# Reading the interface between a minibinder and a MarR regulator

The target is a MarR family transcriptional regulator from Tsukamurella: MGSTDEARWLSEAEMAAWLPLINIAMQLPAKLDTQLRSDSGLTHYEFMVLSQLSQAEGRKMGLSALADAANSSPSRLSHVLRKLGESGWLVRHATGRSAYAELTADGLAVLDAAARGHVEEVRRRVFDSLDPGDVKALATVLPKISASLGDPGSHSGHRGQATQQEIPRRA

The starting design is a 76-residue minibinder: SLRRMIHQLMDEIFNYYEENGGDSYLLLDQALTLVQMASKDKELKEETKQRFIDFIEKNKDRIEDADEILEKIRKA

Predicted starting complex, target first:
């Protein structure tokens, strides 16, 4: 009865799970960005852009879809694409009123080289502190939450969608 | 409490950014998340917004697209 009065507030147990979850969601990307910048010279955002392209059909992606996948403004994406293009890691194409980016062989190589260090950092930050039972529990529970983020009824908000594509399929 | 946790998270975020720099859009994501968490407590929500605004204005020369990010936080 009381919980319906306040729009179904979180229980004490739910809050105990929620606060660590949100803390991880906010801090982990920043730490991974630091690792990527230090080890590979890529920002986390640049790594994500290259990773998205590597997984796209033909290693090409329209700029609108890429901005959505990277949860960023068009101006930020345009700036980063220019920088990555100047490095030779992708090529921007315009076709009439459409624009897309295509990953080059050099871009794939720099992504593949960066991915090993990135995976090692993910292991160090997340999995090295967990036993196999913990990992199994995460693999069971997290997909349930992830599925809810994709629903129209959830605010499929600008935050949740970028994380799933951080690590390339090959890595 | 929620109030204590949100202020502790902001302290950690600001200290980390001052020590390491970082992606300005990650900072925006953090701001919007904490503002949303505080949304049911009007005073805490405004405190949260104001702390991020103050931090970003203080560090404007280090924060890419700071004006755009500030505008989004002010509208949150």

The site centres on a helical stretch of the target, with greasy L19, I22 and M26 followed by the more polar region around D33, T34 and R37. Target R76 and H79 add another patch. The binder lays its first two helices along this surface, and D23, in the loop between them, forms a salt bridge with target R76.

Every structure and outcome here is computed, and no affinity has been measured. Each round tests one or more replacements on the current lead, the best design so far.

## Round 1: L28I/T33A/E68Q

If the binder takes on L28I/T33A/E68Q, its engagement with the target will likely be impaired. Binder T33 rests against target I22 and M26, while L28 has no steady contact and E68 only grazes target S75. The variant cannot be placed reliably. Alanine may leave the greasy patch less well covered, though the other replacements could contribute.

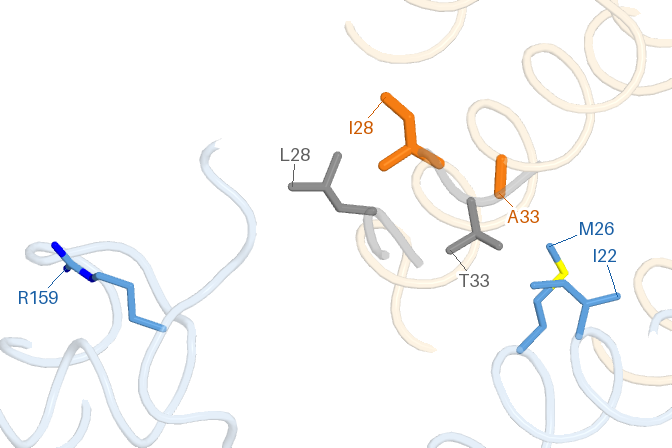
Binder T33A and L28I with target I22, M26 and R159, showing old side chains in gray, new ones in orange and target residues in blue. Here and below, any dashes link polar atoms that lie close in one sampled model; the text goes by what most predictions agree on, which may be fewer bonds.

## Round 2: F52W

In the F52W variant, the predicted interaction is preserved. Neither ring makes steady contact from the binder's third helix. Elsewhere, binder I13 reaches target M26 and binder D23 picks up target D33 and T43, without a clear benefit. The starting design remains the lead.

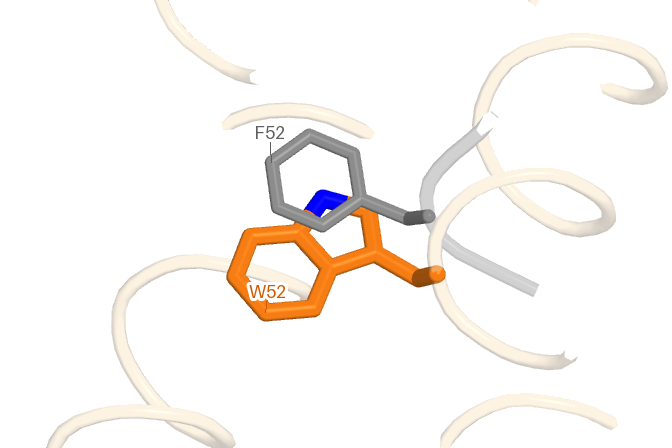
Binder F52W, with no target residue near enough to draw.

## Round 3: K40S

Swap in K40S and the design is expected to bind much like the current lead. The binder's loop lysine lies against target W9, which suggests that this contact is dispensable. The variant's placement is uncertain, however, and K40 stays.

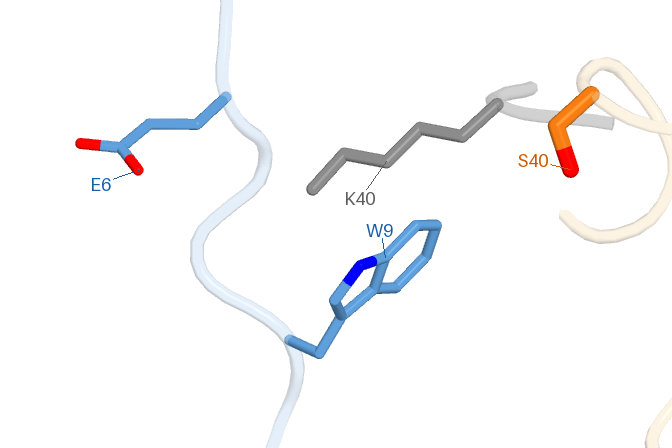
Binder K40S with target E6 and W9.

## Round 4: Y25M/L28F

With Y25M/L28F, engagement will likely be impaired. Binder Y25 leans on target R76, and L28 has no regular partner. No dependable pose emerges. Methionine lacks the flat face that an aromatic ring offers an arginine, which is one possible cost.

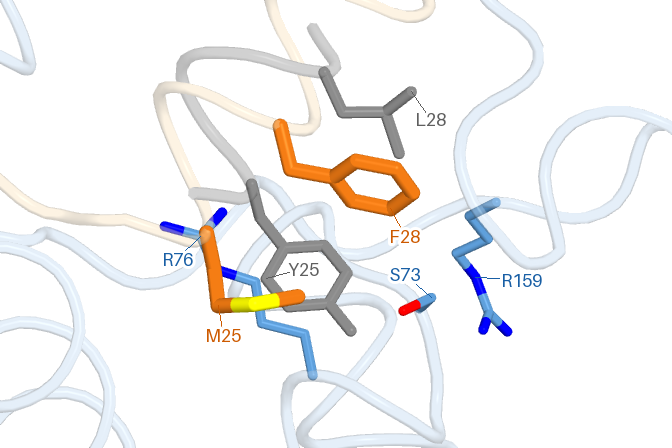
Binder Y25M and L28F with target S73, R76 and R159.

## Round 5: M5F/Y16H/D65F

In the M5F/Y16H/D65F variant, the predicted interaction is strengthened, and this becomes the current lead. Binder M5 touches target L19, whereas phenylalanine spreads across L19, I22 and N23. Binder H16 does the tyrosine's job, packing against target A30 and K31 and hydrogen bonding to T34 and the A30 backbone. Binder F65 meets target H79, where aspartate had no steady contact.

Some contacts go, including the hydrogen bond from binder E64 to target H79. The added ring packing plausibly outweighs them, but no single replacement can take the credit.

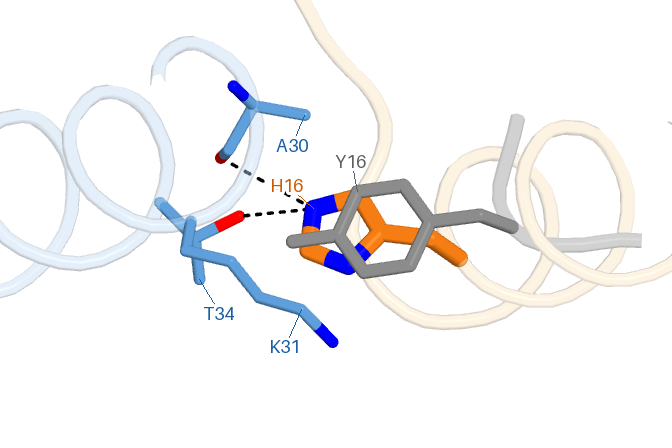
Binder Y16H with target A30, K31 and T34.

## Round 6: L9M/D23L/Y25Q

Swap in L9M/D23L/Y25Q and the design ends up a far weaker predicted binder, with no trustworthy pose. Binder L9 packs against target M26 and Q27, while binder D23 and Y25 both engage target R76. Leucine cannot form a salt bridge and glutamine has no ring, so the hold on that arginine probably suffers twice.

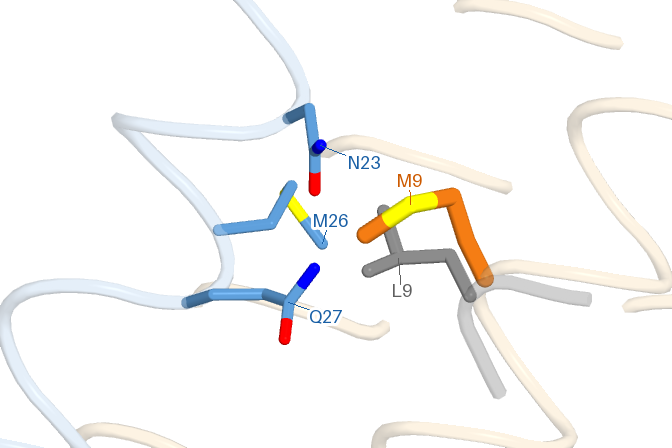
Binder L9M with target N23, M26 and Q27.

## Round 7: F52W

If the current lead takes on F52W, its engagement will likely be enhanced, and the tryptophan is carried forward. Position 52 still makes no steady contact, so the interface does not explain the gain. The same replacement was neutral in round 2, which may reflect the changed background or variation between predictions.

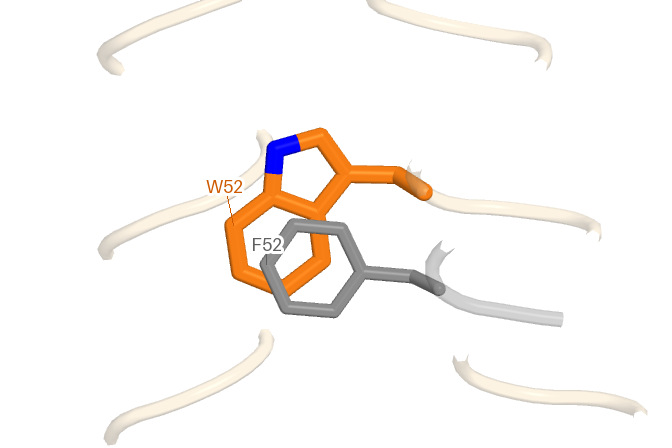
Binder F52W, with no target residue within drawing distance.

## Round 8: H16L/G22D/D29G

In the H16L/G22D/D29G variant, the modelled interaction is greatly weakened, and no reliable pose is found. Leucine cannot make binder H16's hydrogen bonds to target A30 and T34. Binder G22 skims target D33 and R37, so an aspartate there could crowd the loop or repel D33. Binder D29 hardly meets target M26, but glycine may loosen the helix it sits in.

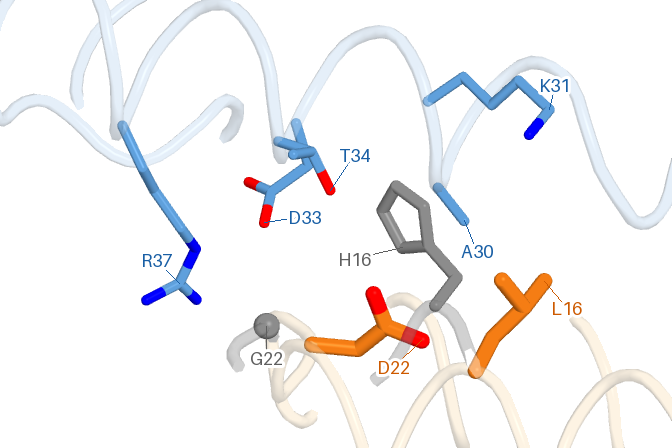
Binder H16L and G22D with target A30, K31, D33, T34 and R37.

## Round 9: D23H/D29R

Swap in D23H/D29R and predicted binding is much weaker, again without a clear placement. Binder D23 pairs with target R76 despite sitting near the like charge of target D33, and binder D29 only brushes target M26. Removing both acids and adding an arginine probably makes this surface a poor match for target R76.

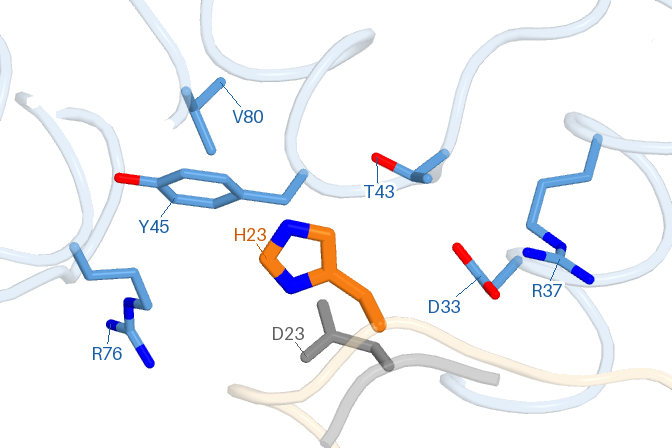
Binder D23H with target D33, R37, T43, Y45, R76 and V80.

## Round 10: N20D/D23E/E64I

With N20D/D23E/E64I, engagement will likely be severely impaired. Binder position 20 keeps its packing against target T34 and adds a backbone hydrogen bond to target R37. Binder E23 retains the salt bridge to target R76 and is no longer close to target D33. Position 64 grazes target H79 either way. These contacts do not explain the drop, but they show that keeping the salt bridge is not enough.

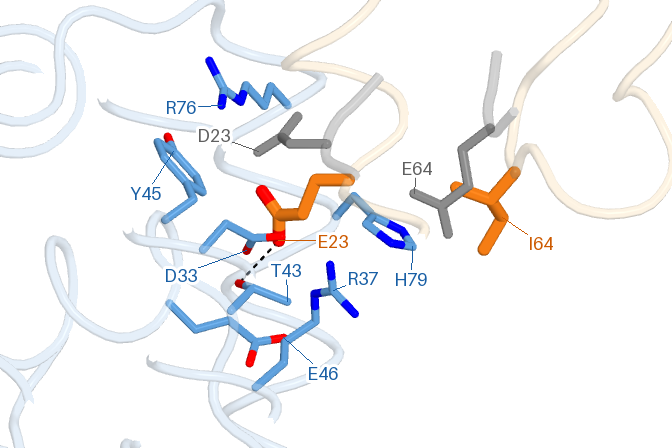
Binder D23E and E64I with target residues including D33, R37, R76 and H79.

## Round 11: F5S/K40R

In the F5S/K40R variant, the predicted interaction is weakened. Where binder F5 covers target L19, I22 and N23, serine scarcely reaches L19. Binder R40 gives up the lysine's contact with target W9, and binder L9 loses target Q27. Since K40S was roughly neutral, the missing ring is the likelier cause.

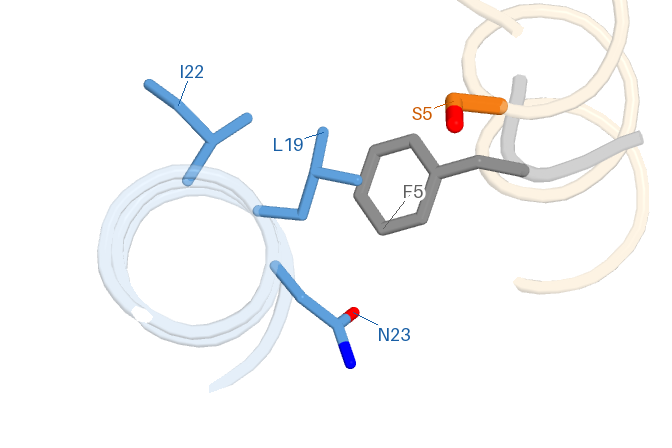
Binder F5S with target L19, I22 and N23.

## Round 12: N15S/M37V/F65I/K72D

Swap in N15S/M37V/F65I/K72D and the design ends up a stronger predicted binder, making it the current lead. Binder V37 packs against target I22 as methionine did, with a shorter, less flexible side chain. Positions 15, 65 and 72 have no steady contact before or after, F65 having already slipped off target H79 in the lead's model. The contacts leave this gain unexplained.

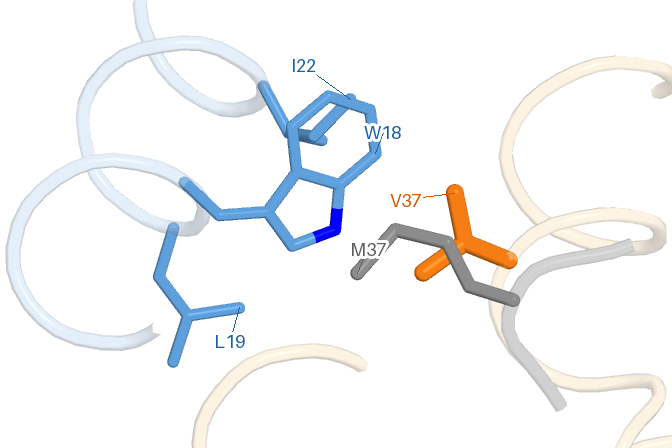
Binder M37V with target W18, L19 and I22.

## Round 13: F5Y/N20S

If the binder takes on F5Y/N20S, its engagement will likely be badly impaired. Binder F5 sits on target L19, I22 and N23, and binder N20 on target T34. The variant has no reliable pose. Tyrosine may push a hydroxyl into a largely greasy spot, or serine may be too short to reach T34.

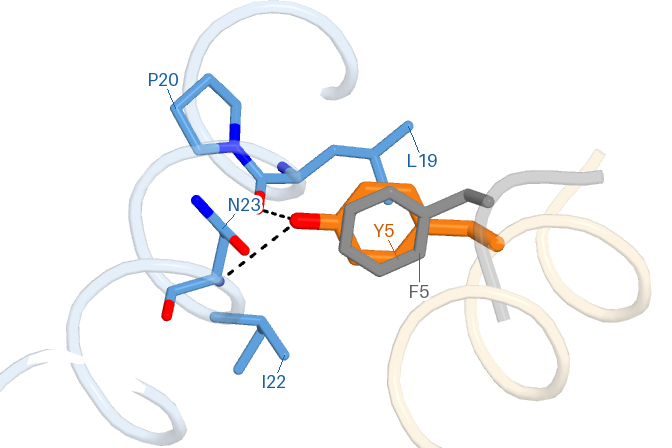
Binder F5Y with target L19, P20, I22 and N23.

## Round 14: F5M/H16Y/T33E/V37M

In the F5M/H16Y/T33E/V37M variant, the modelled interaction is greatly weakened and the placement uncertain. Three replacements restore starting residues, undoing binder F5 and V37 beside target I22 and binder H16 beside target T34. The fourth puts a charge where binder T33 meets target M26. Burying glutamate there would be costly, but the reversions could matter too.

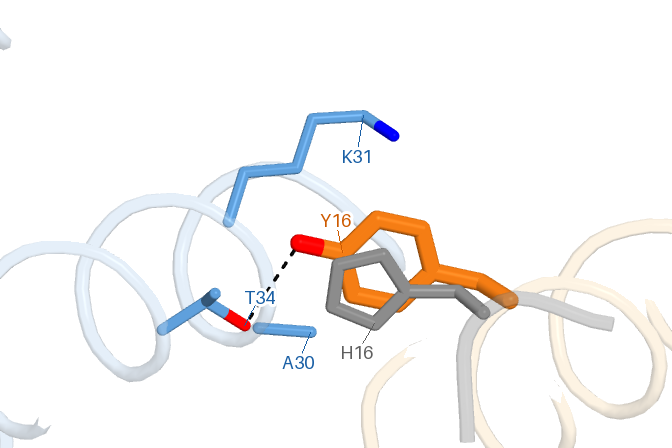
Binder H16Y with target A30, K31 and T34.

## Round 15: I13A/I65F

Swap in I13A/I65F and predicted binding is stronger, so both join the current lead. Binder I13 only skims target M26 and Q27, and alanine still grazes M26. Phenylalanine at 65 restores packing against target H79, which isoleucine lacked.

Binder Y25 now also meets target H79, binder E68 hydrogen bonds to target S75, and binder D23 gains a backbone hydrogen bond with target D33. Contacts with target W9, N23 and Q27 thin out. The binder may be settling toward the H79 patch, helped by either replacement.

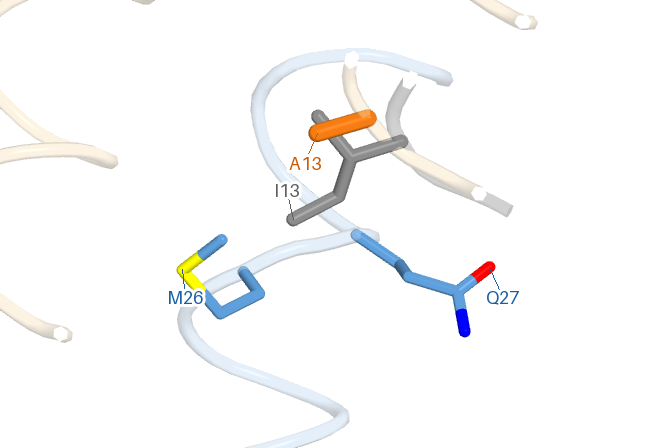
Binder I13A with target M26 and Q27.

## Round 16: Y25F/L34Y

With Y25F/L34Y, engagement will likely be severely impaired. Binder F25 keeps target R76 and H79 and adds V80, while binder Y34 touches target M26 as leucine did. Around them, binder D23 trades its salt bridge with target R76 for hydrogen bonds to target T43 and Y45. Binder Q30 stops packing against target M26, and binder V37 leaves target I22. A new salt bridge from binder E64 to target K83 apparently cannot compensate. The bulkier residue at 34 may be prying the helix away, or the hydroxyl at 25 may matter.

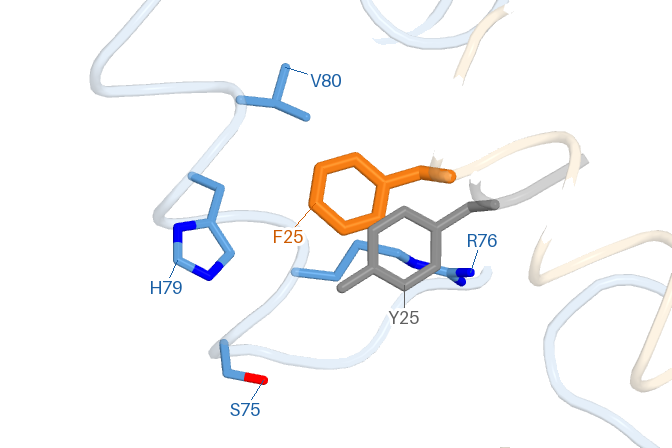
Binder Y25F with target S75, R76, H79 and V80.

## Round 17: K60R

In the K60R variant, the predicted interaction is preserved. This third-helix position keeps its positive charge and has no steady target contact either way. A new hydrogen bond from binder E68 to target H79 brings no clear gain, and the lead keeps K60.

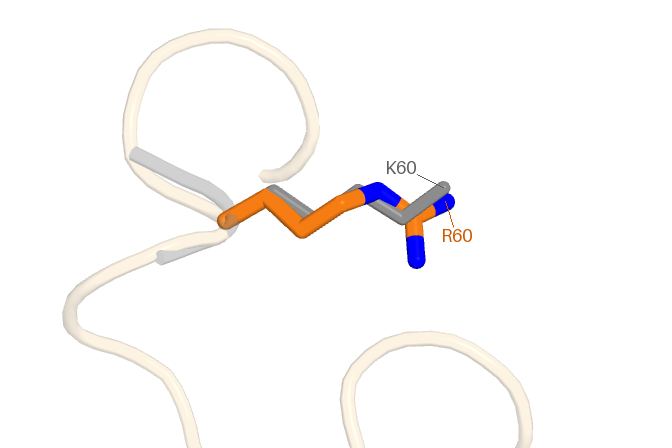
Binder K60R, with no target residue close enough to show.

## Round 18: F5M/Y25H/V37M

Swap in F5M/Y25H/V37M and the design ends up a far weaker predicted binder. Binder position 5 shifts from target L19 and I22 to W18 and L19, while position 37 stays on target I22. Binder H25 leaves target R76 and H79 for Y45 and S72. Binder D23 again loses its salt bridge and bonds to the target's Y45 backbone. As in round 16, this suggests that Y25 helps keep the loop aligned with target R76.

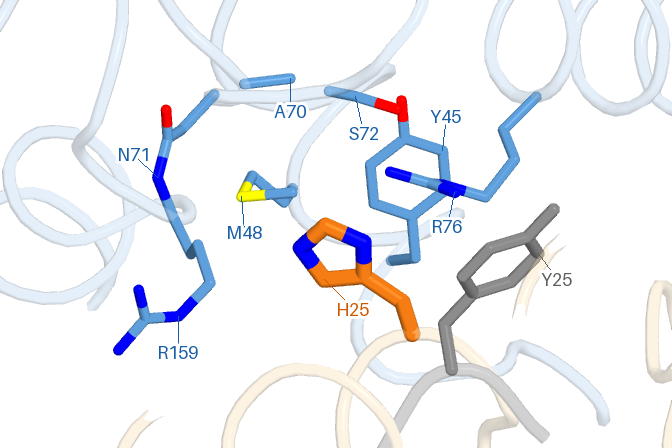
Binder Y25H with target residues including Y45, S72 and R76.

## What this target wants from a binder

The best design comes from round 15 and carries M5F/I13A/N15S/Y16H/M37V/F52W/D65F/K72D. It has a confidently modelled interface and is predicted to bind far better than the start.

Its sequence is: SLRRFIHQLMDEAFSHYEENGGDSYLLLDQALTLVQVASKDKELKEETKQRWIDFIEKNKDRIEFADEILEDIRKA

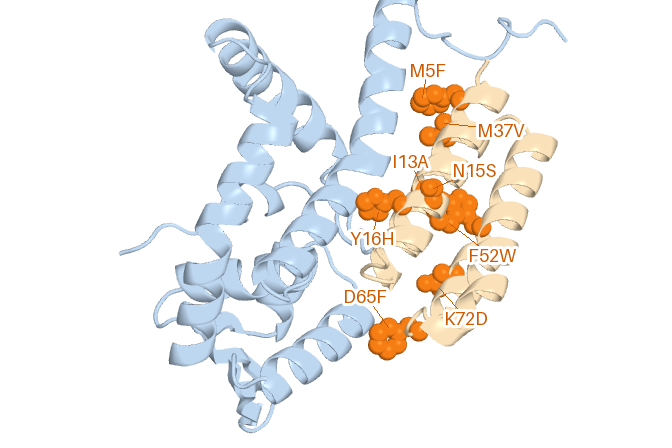
The final complex, with the target in pale blue, the binder in pale orange and side chains that differ from the start as orange spheres.

Over target L19, I22 and M26, the predictions favor close, mostly nonpolar packing: phenylalanine at binder position 5, leucine at 9 and 34, threonine at 33 and valine at 37. Binder E12 and Q30 add hydrogen bonds to target Q27 and the M26 backbone. Beside target A30 and T34, they favor a ring at binder position 16 that can also hydrogen bond, as histidine does, with N20 nearby.

Around target R76 and H79, they favor aspartate at binder position 23 and tyrosine at 25, supported in the final model by a salt bridge from D29 and packing from F65. Every variant that changes 23 or 25 is predicted to bind less well, even with conservative replacements, although each also carries other changes.

The predictions also argue against serine or tyrosine at binder position 5, leucine at 16, alanine or a charge at 33, extra bulk at 34, and losing the acid at 29. These warnings all come from combined replacements, so they are firmer for the combinations than for any one residue.